Changing a nanobody against a Limnothrix DUF3349 protein

The target was a DUF3349 domain-containing protein from Limnothrix.

Target sequence: MLLPPAIRDYVKAQFPIEQQETVLGILVNYPQDPAATAHTEQVLMAALTLAGGNLGQLKAYVEVAIEDEAELLGWAAAEGMHP

Starting nanobody, numbered sequentially along the chain: EVQLVESGGGLVQAGGSLRLSCAASGSISSIRTIGWYRQAPGKQRVVVASIYSDGRILYSNSVKGRFTISRDNAKNTVYLQMNSLKPEDTAVYYCWLRDESGTKYWGQGTQVTVSS

Modelled complex:
């Protein structure tokens, strides 16, 4: 998956530089439907925002999303983020 | 086939504590995810805390630092220790779980009321 600039810029701004390659690798390897690119971007931005610059939290939220994207968006909604 | 029974709800003053329990029984093959949601009056049911099969624990920001989720694997029971309760914690609290097949189960809910 080719990551959009918005996602790459967020990672550069919010995560420690020594972790950024690992973060990008997690996101690039995220399962996606080419016909639903906007939805996938929404899910990945929600996971990144929930993680708040913490790699361990990002891994946890990405695993939630892999199992059930609606559950991940439910976590975002509970925090007042865009579902 | 799976039954979830919550207990421990009640009326408590702000600053107080409650401990919720949720016992899972019935034909449980294995628990993948277990946790708590709550629904405040006039609001949507939202997630509070969850434990995942790999041991990951997630909390909503509104309860982080005040609530602690834990489980007793031998008893298929999950707990929610709620400290420093606030009036905005007033809600019906629902236990839920997802088994290894991905099927979701919900409890009937237990009322928690925090008076000011």
């Amino acid at each position: 998956m080719l990551l959009p600039p918005a996602i790459r810029d967020y990672v550069k701004a919010q995560f420690p530089i020594e972790q950024q390659e690992t973060v990008l690798g997690i996101l690039v390897n995220y399962p996606q439907d080419p016909a639903a690119t906007a939805h996938t971007e929404q899910v990945l931005m929600a996971a990144l925002t929930l993680a708040g610059g913490n790699l361990g939290q990002l891994k946890a939220y990405v695993e939630v999303a892999i199992e059930d994207e609606a559950e991940l968006l439910g976590w975002a909604a509970a925090e007042g983020m865009h579902p | 086939e799976v039954q979830l029974v919550e207990s421990g709800g009640g009326l408590v003053q702000a600053g107080g504590s409650l401990r919720l329990s949720c016992a899972a029984s019935g034909s449980i093959s294995s628990i993948r995810t277990i946790g708590w949601y709550r629904q405040a009056p006039g609001k949507q049911r939202v997630v509070v805390a969850s434990i995942y099969s790999d041991g990951r624990i997630l909390y909503s920001n509104s309860v982080k630092g005040r609530f602690t989720i834990s489980r007793d694997n031998a008893k298929n029971t999950v707990y929610l220790q709620m400290n420093s309760l606030k009036p905005e914690d007033t809600a019906v609290y629902y236990c839920w779980l997802r088994d290894e097949s991905g099927t979701k189960y919900w409890g009937q809910g237990t009322q928690v009321t925090v008076s000011s």

Every structure and every effect on binding described here was computed, not measured.

Let's begin with L58->W, in the binder's CDR2, where the predicted change in binding was a decrease. The leucine had rested against the target's Y61 and W75, and with tryptophan the complex could not be placed reliably. Perhaps the larger ring did not fit beside those aromatics, and we kept the starting design.

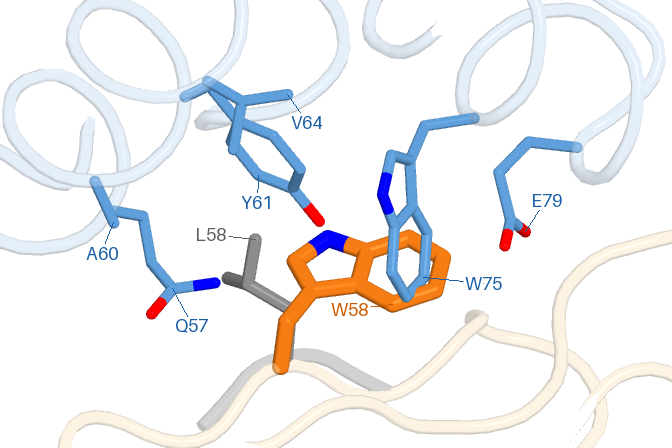
L58->W laid onto the earlier pose near target Y61 and W75, with the old side chain gray, the new one orange and target residues blue. The close-ups each come from a single predicted structure, whose polar contacts are dashed; some don't hold up in repeat predictions, and the text doesn't count them.

In the R98->Y mutant, in CDR3, the modelled interaction was weakened. The arginine had formed salt bridges with the target's E67, D68 and E71, while the mutant had no dependable pose. A neutral tyrosine was probably a poor substitute against so much negative charge.

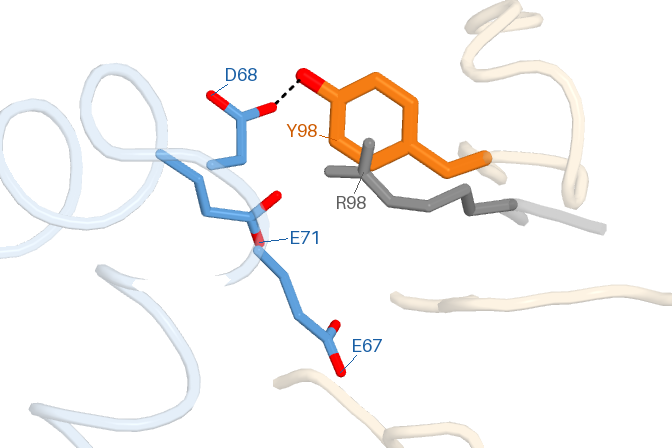
R98->Y with target E67, D68 and E71.

Next came W96->R, also in CDR3, which was predicted to enhance binding. The tryptophan had simply lain against the target's E71. Arginine made a salt bridge with it, and the binder's Y52 now packed against E71 too. Pairing the carboxylate with a positive charge seemed to suit it better than covering it with a ring. This became the best design so far.

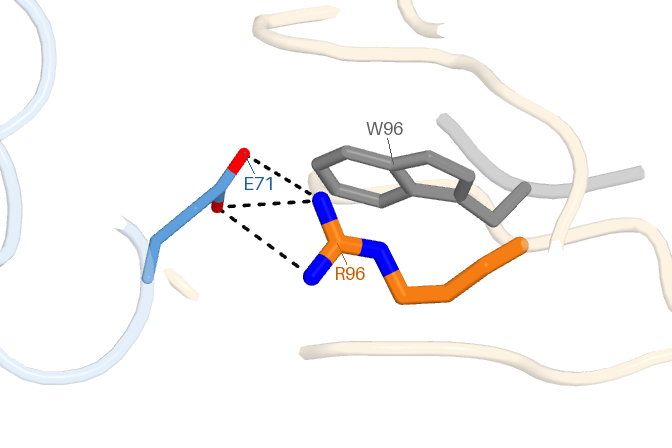
W96->R with target E71.

For T103->N, in CDR3, the computed binding was about unchanged. Neither side chain held a lasting contact with the target. The binder's R32 stopped packing against the target's E67, apparently at little cost, and we stayed with T103.

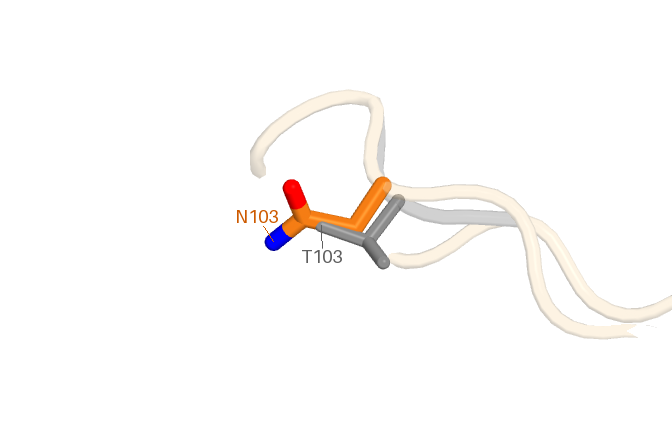
T103->N, with no target residue close enough to be drawn.

With R96->E, the predicted interaction was weaker. The salt bridge to the target's E71 vanished, the glutamate found no stable partner, and the binder's R98 lost its bridge to E67. An acid facing other acids would be expected to repel them, so arginine stayed.

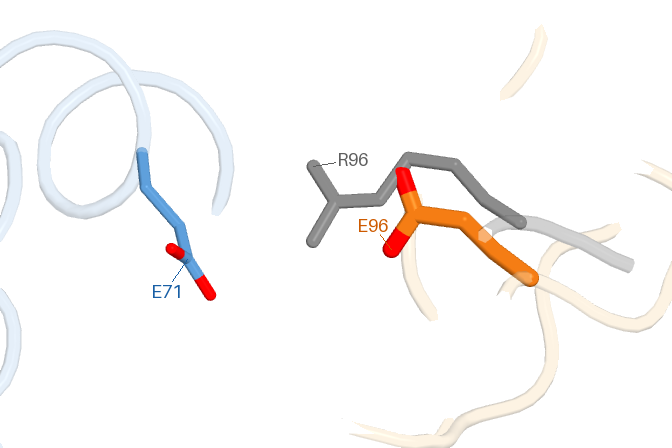
R96->E with target E71.

Then we came to S50->V, in CDR2, and the prediction was greatly reduced binding. The serine had only grazed the target's E71 and W75, yet the valine mutant had no credible pose. A light contact may still occupy a tight space, with little room for a branched, nonpolar side chain.

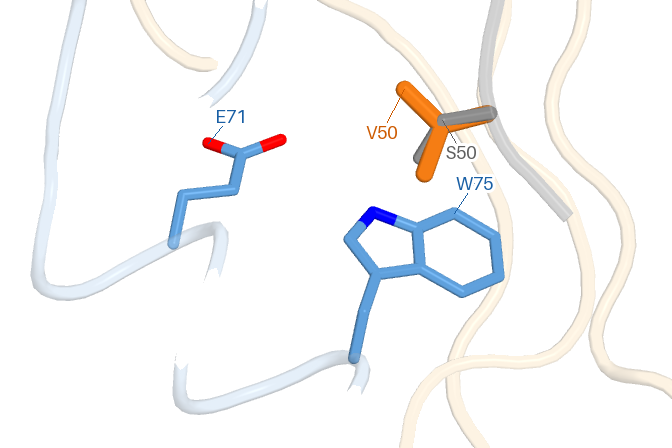
S50->V laid onto the earlier pose, with target E71 and W75.

For Y52->F, in CDR2, the result was a large decrease in predicted binding. The tyrosine had packed against the target's V64 and E71 and hydrogen-bonded to E71 and W75. With phenylalanine, the binder's position became uncertain. These residues differ only by a hydroxyl, which suggests that the hydrogen bonds were central to the interface.

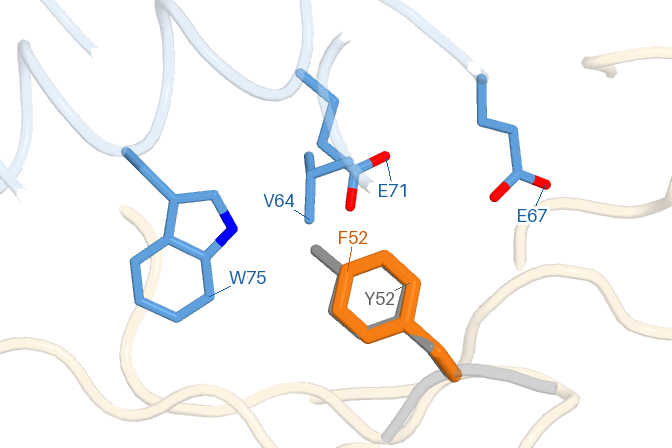
Y52->F laid onto the earlier pose, with target V64, E67, E71 and W75.

In the Y59->R mutant, again in CDR2, the computed interaction was weakened. Both side chains merely brushed the target's Y61 and W75, so the contacts did not explain the loss. We kept the tyrosine.

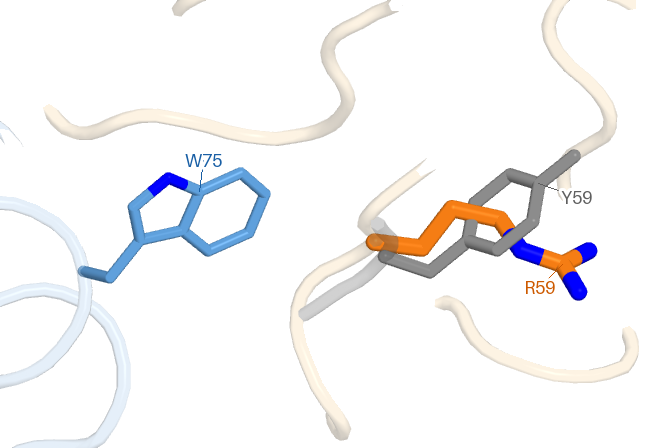
Y59->R with target W75.

The next mutant combined S53->Y in CDR2 with S101->Y in CDR3, and it was predicted to enhance binding. Neither serine had made steady contact with the target. Y53 now lay against the target's E67, while the binder's R32 gave up its own packing there, and Y101 remained unengaged. The ring on E67 was a plausible contributor, but this mutant could not separate the two changes. Both went into the best design so far.

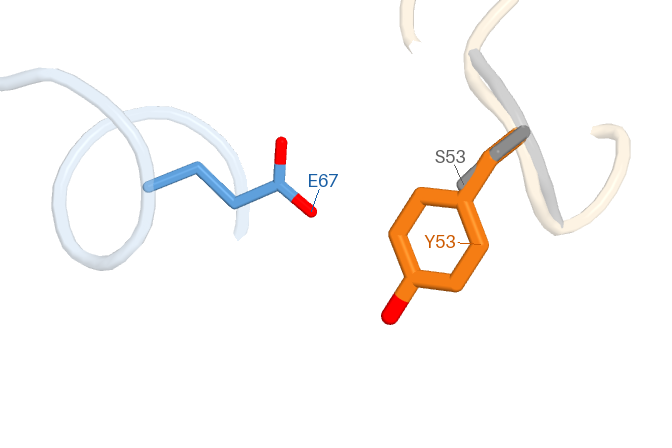
S53->Y with target E67.

For Y59->W together with R96->Q, predicted binding fell sharply. Where tyrosine had hardly touched the target, W59 packed against its Q57 and made backbone hydrogen bonds to Q57 and Y61. Q96 kept no stable contact in place of the salt bridge to the target's E71.

The whole pose shifted as well. The binder's Y37 met the target's W75, but its V46 left A78. Its Y52 traded the packing on V64 and the hydrogen bond to E71 for packing on A60 and a hydrogen bond to that residue's backbone. The new contacts apparently did not repay those lost, though we could not blame either change alone, and neither was kept.

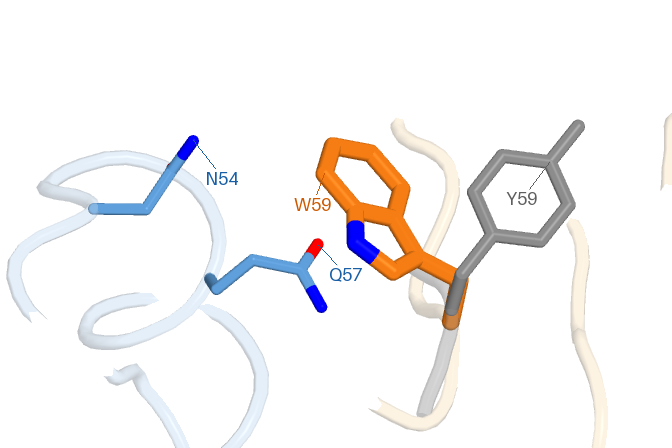
Y59->W with target N54 and Q57, the old binder laid onto the new pose.

In the T33->G mutant, in CDR1, the modelled interaction was strengthened. Threonine had just skimmed the target's E71, and glycine made no steady contact, so no new interaction accounted for the gain. Removing the side chain may have eased crowding or let the loop relax. This became the best design so far.

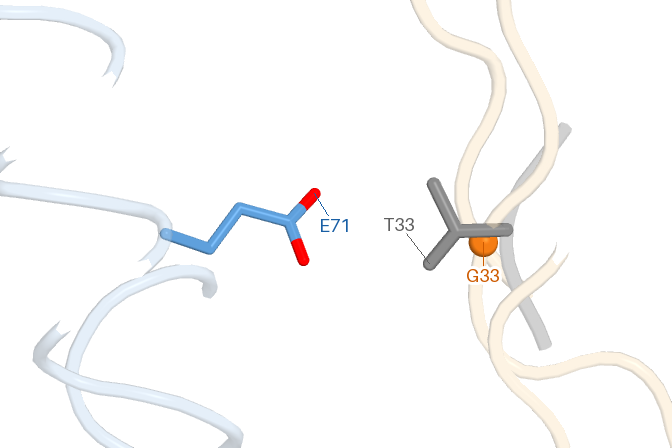
T33->G with target E71.

We then looked at S50->Y, which was predicted to reduce binding greatly. With a large ring replacing serine's light touch on the target's E71 and W75, no reliable pose emerged. Tyrosine retains a hydroxyl, so bulk looked like the problem it shared with valine.

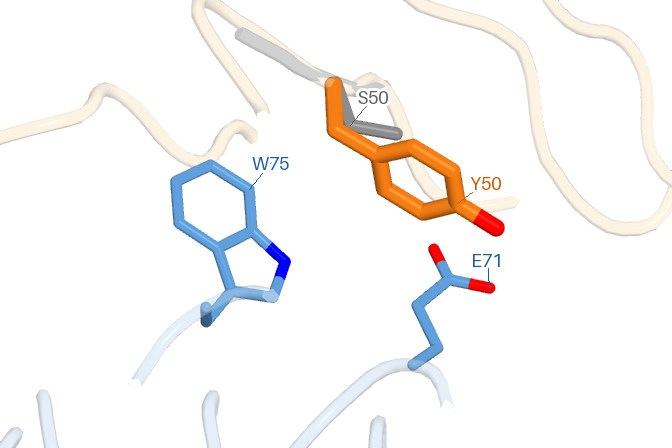
S50->Y laid onto the earlier pose, with target E71 and W75.

For Y53->R with L58->F, the predicted change in binding was a decrease. R53 replaced packing on the target's E67 with a salt bridge. F58 kept leucine's contacts with the target's Y61 and W75 and added A60 and V64. The binder's S50 also settled against W75, and its R56 paired with the target's E63.

However, the binder's D54 came close to that same acidic E63, and the salt bridges from its R32 to E67 and its K104 to D68 were lost. Those costs may have outweighed the extra packing. We could not tell which change was responsible, and both were dropped.

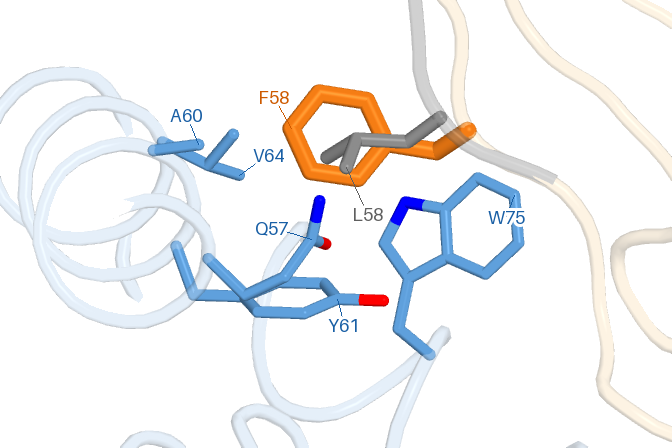
L58->F with target Q57, A60, Y61, V64 and W75.

In the mutant carrying Y52->M and R96->Y, the computed interaction was much weaker, and no trustworthy pose was found. Methionine could not reproduce tyrosine's hydrogen bonds to the target's E71 and W75, and Y96 could not form arginine's salt bridge to E71. Either loss might have been damaging by itself.

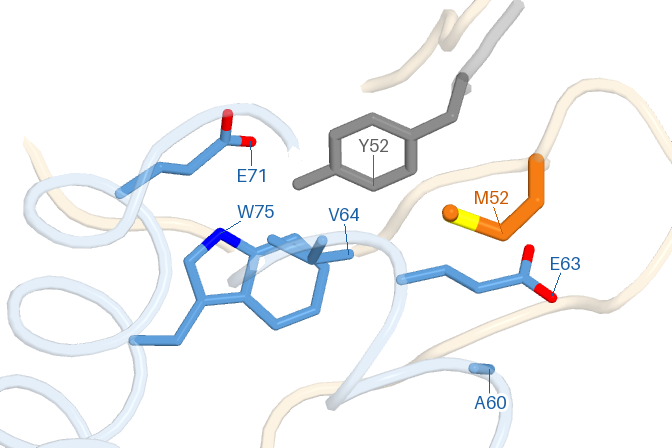
Y52->M with target A60, E63, V64, E71 and W75.

We also looked at Y53->S, a return to the original residue, which was predicted to reduce binding. Serine scarcely reached the target's E67, where the ring had packed. The binder's R98 lost its salt bridge to E71, and its K104 lost its bridge to D68. Because Y101 remained in place, this mutant showed that Y53 made its own contribution, perhaps by steadying the nearby charge pairs.

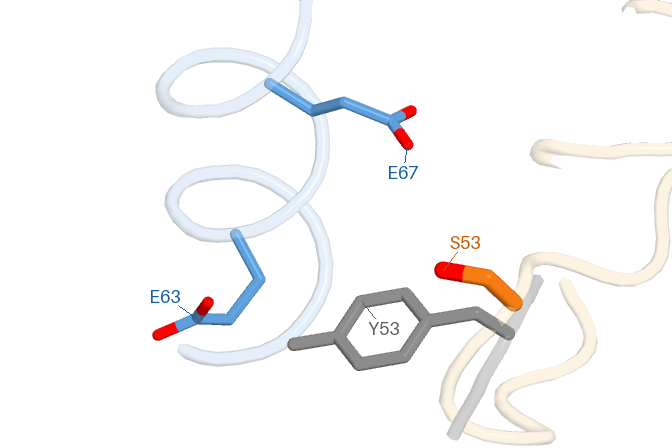
Y53->S with target E63 and E67.

For Y52->H, the outcome was a large decrease in predicted binding, with no convincing pose. Histidine can form hydrogen bonds, but it is shorter and probably could not reach the target's E71 and W75 as tyrosine had. Together with phenylalanine, it suggested that this position needed both the ring and a precisely placed hydroxyl.

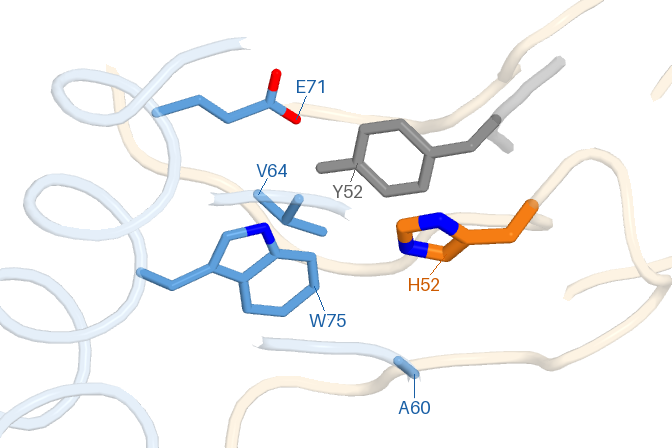
Y52->H with target A60, V64, E71 and W75.

The best design overall therefore carried T33->G, S53->Y, W96->R and S101->Y. It was predicted to bind far better than the starting nanobody, with a confidently modelled interface.

Final sequence: EVQLVESGGGLVQAGGSLRLSCAASGSISSIRGIGWYRQAPGKQRVVVASIYYDGRILYSNSVKGRFTISRDNAKNTVYLQMNSLKPEDTAVYYCRLRDEYGTKYWGQGTQVTVSS

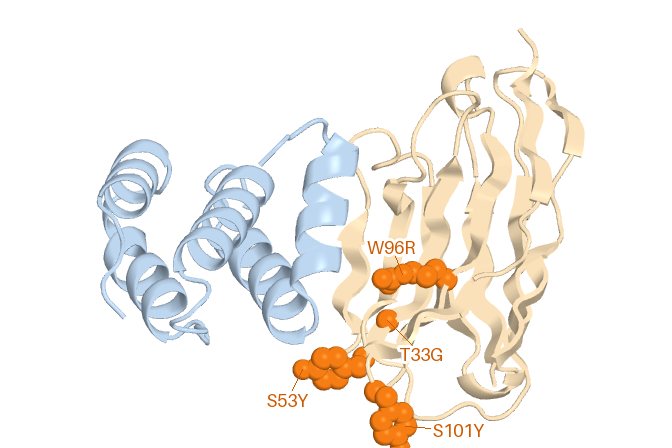
The final complex, with the target pale blue, the binder pale orange and the side chains that differ from the start as orange spheres.

So what did this target want? At its acidic patch of E67, D68 and E71, the predictions favored positive side chains on the binder: R96 facing E71 and R98 spanning the patch, accompanied by R32 at E67 and K104 at D68. They favored tyrosine at binder position 52, hydrogen-bonded to the target's E71 and W75, and another at 53, lying against E67.

On the neighboring, less polar surface, they favored leucine at binder position 58 against the target's Y61 and W75. Further contacts came from the binder's R56 at A60 and E63, V47 at W75, V46 at A78 and N61 at E79, although these positions were never varied.

Elsewhere on the binder, the predictions favored staying small, with serine at 50 and glycine at 33, and keeping tyrosine at 59. Y101 had no demonstrated role. They argued against an acid at 96, losing the charge at 98, replacing Y52, adding bulk at 50 or 58, and gaining new contacts at the expense of the salt bridges and hydrogen bonds around the acidic patch.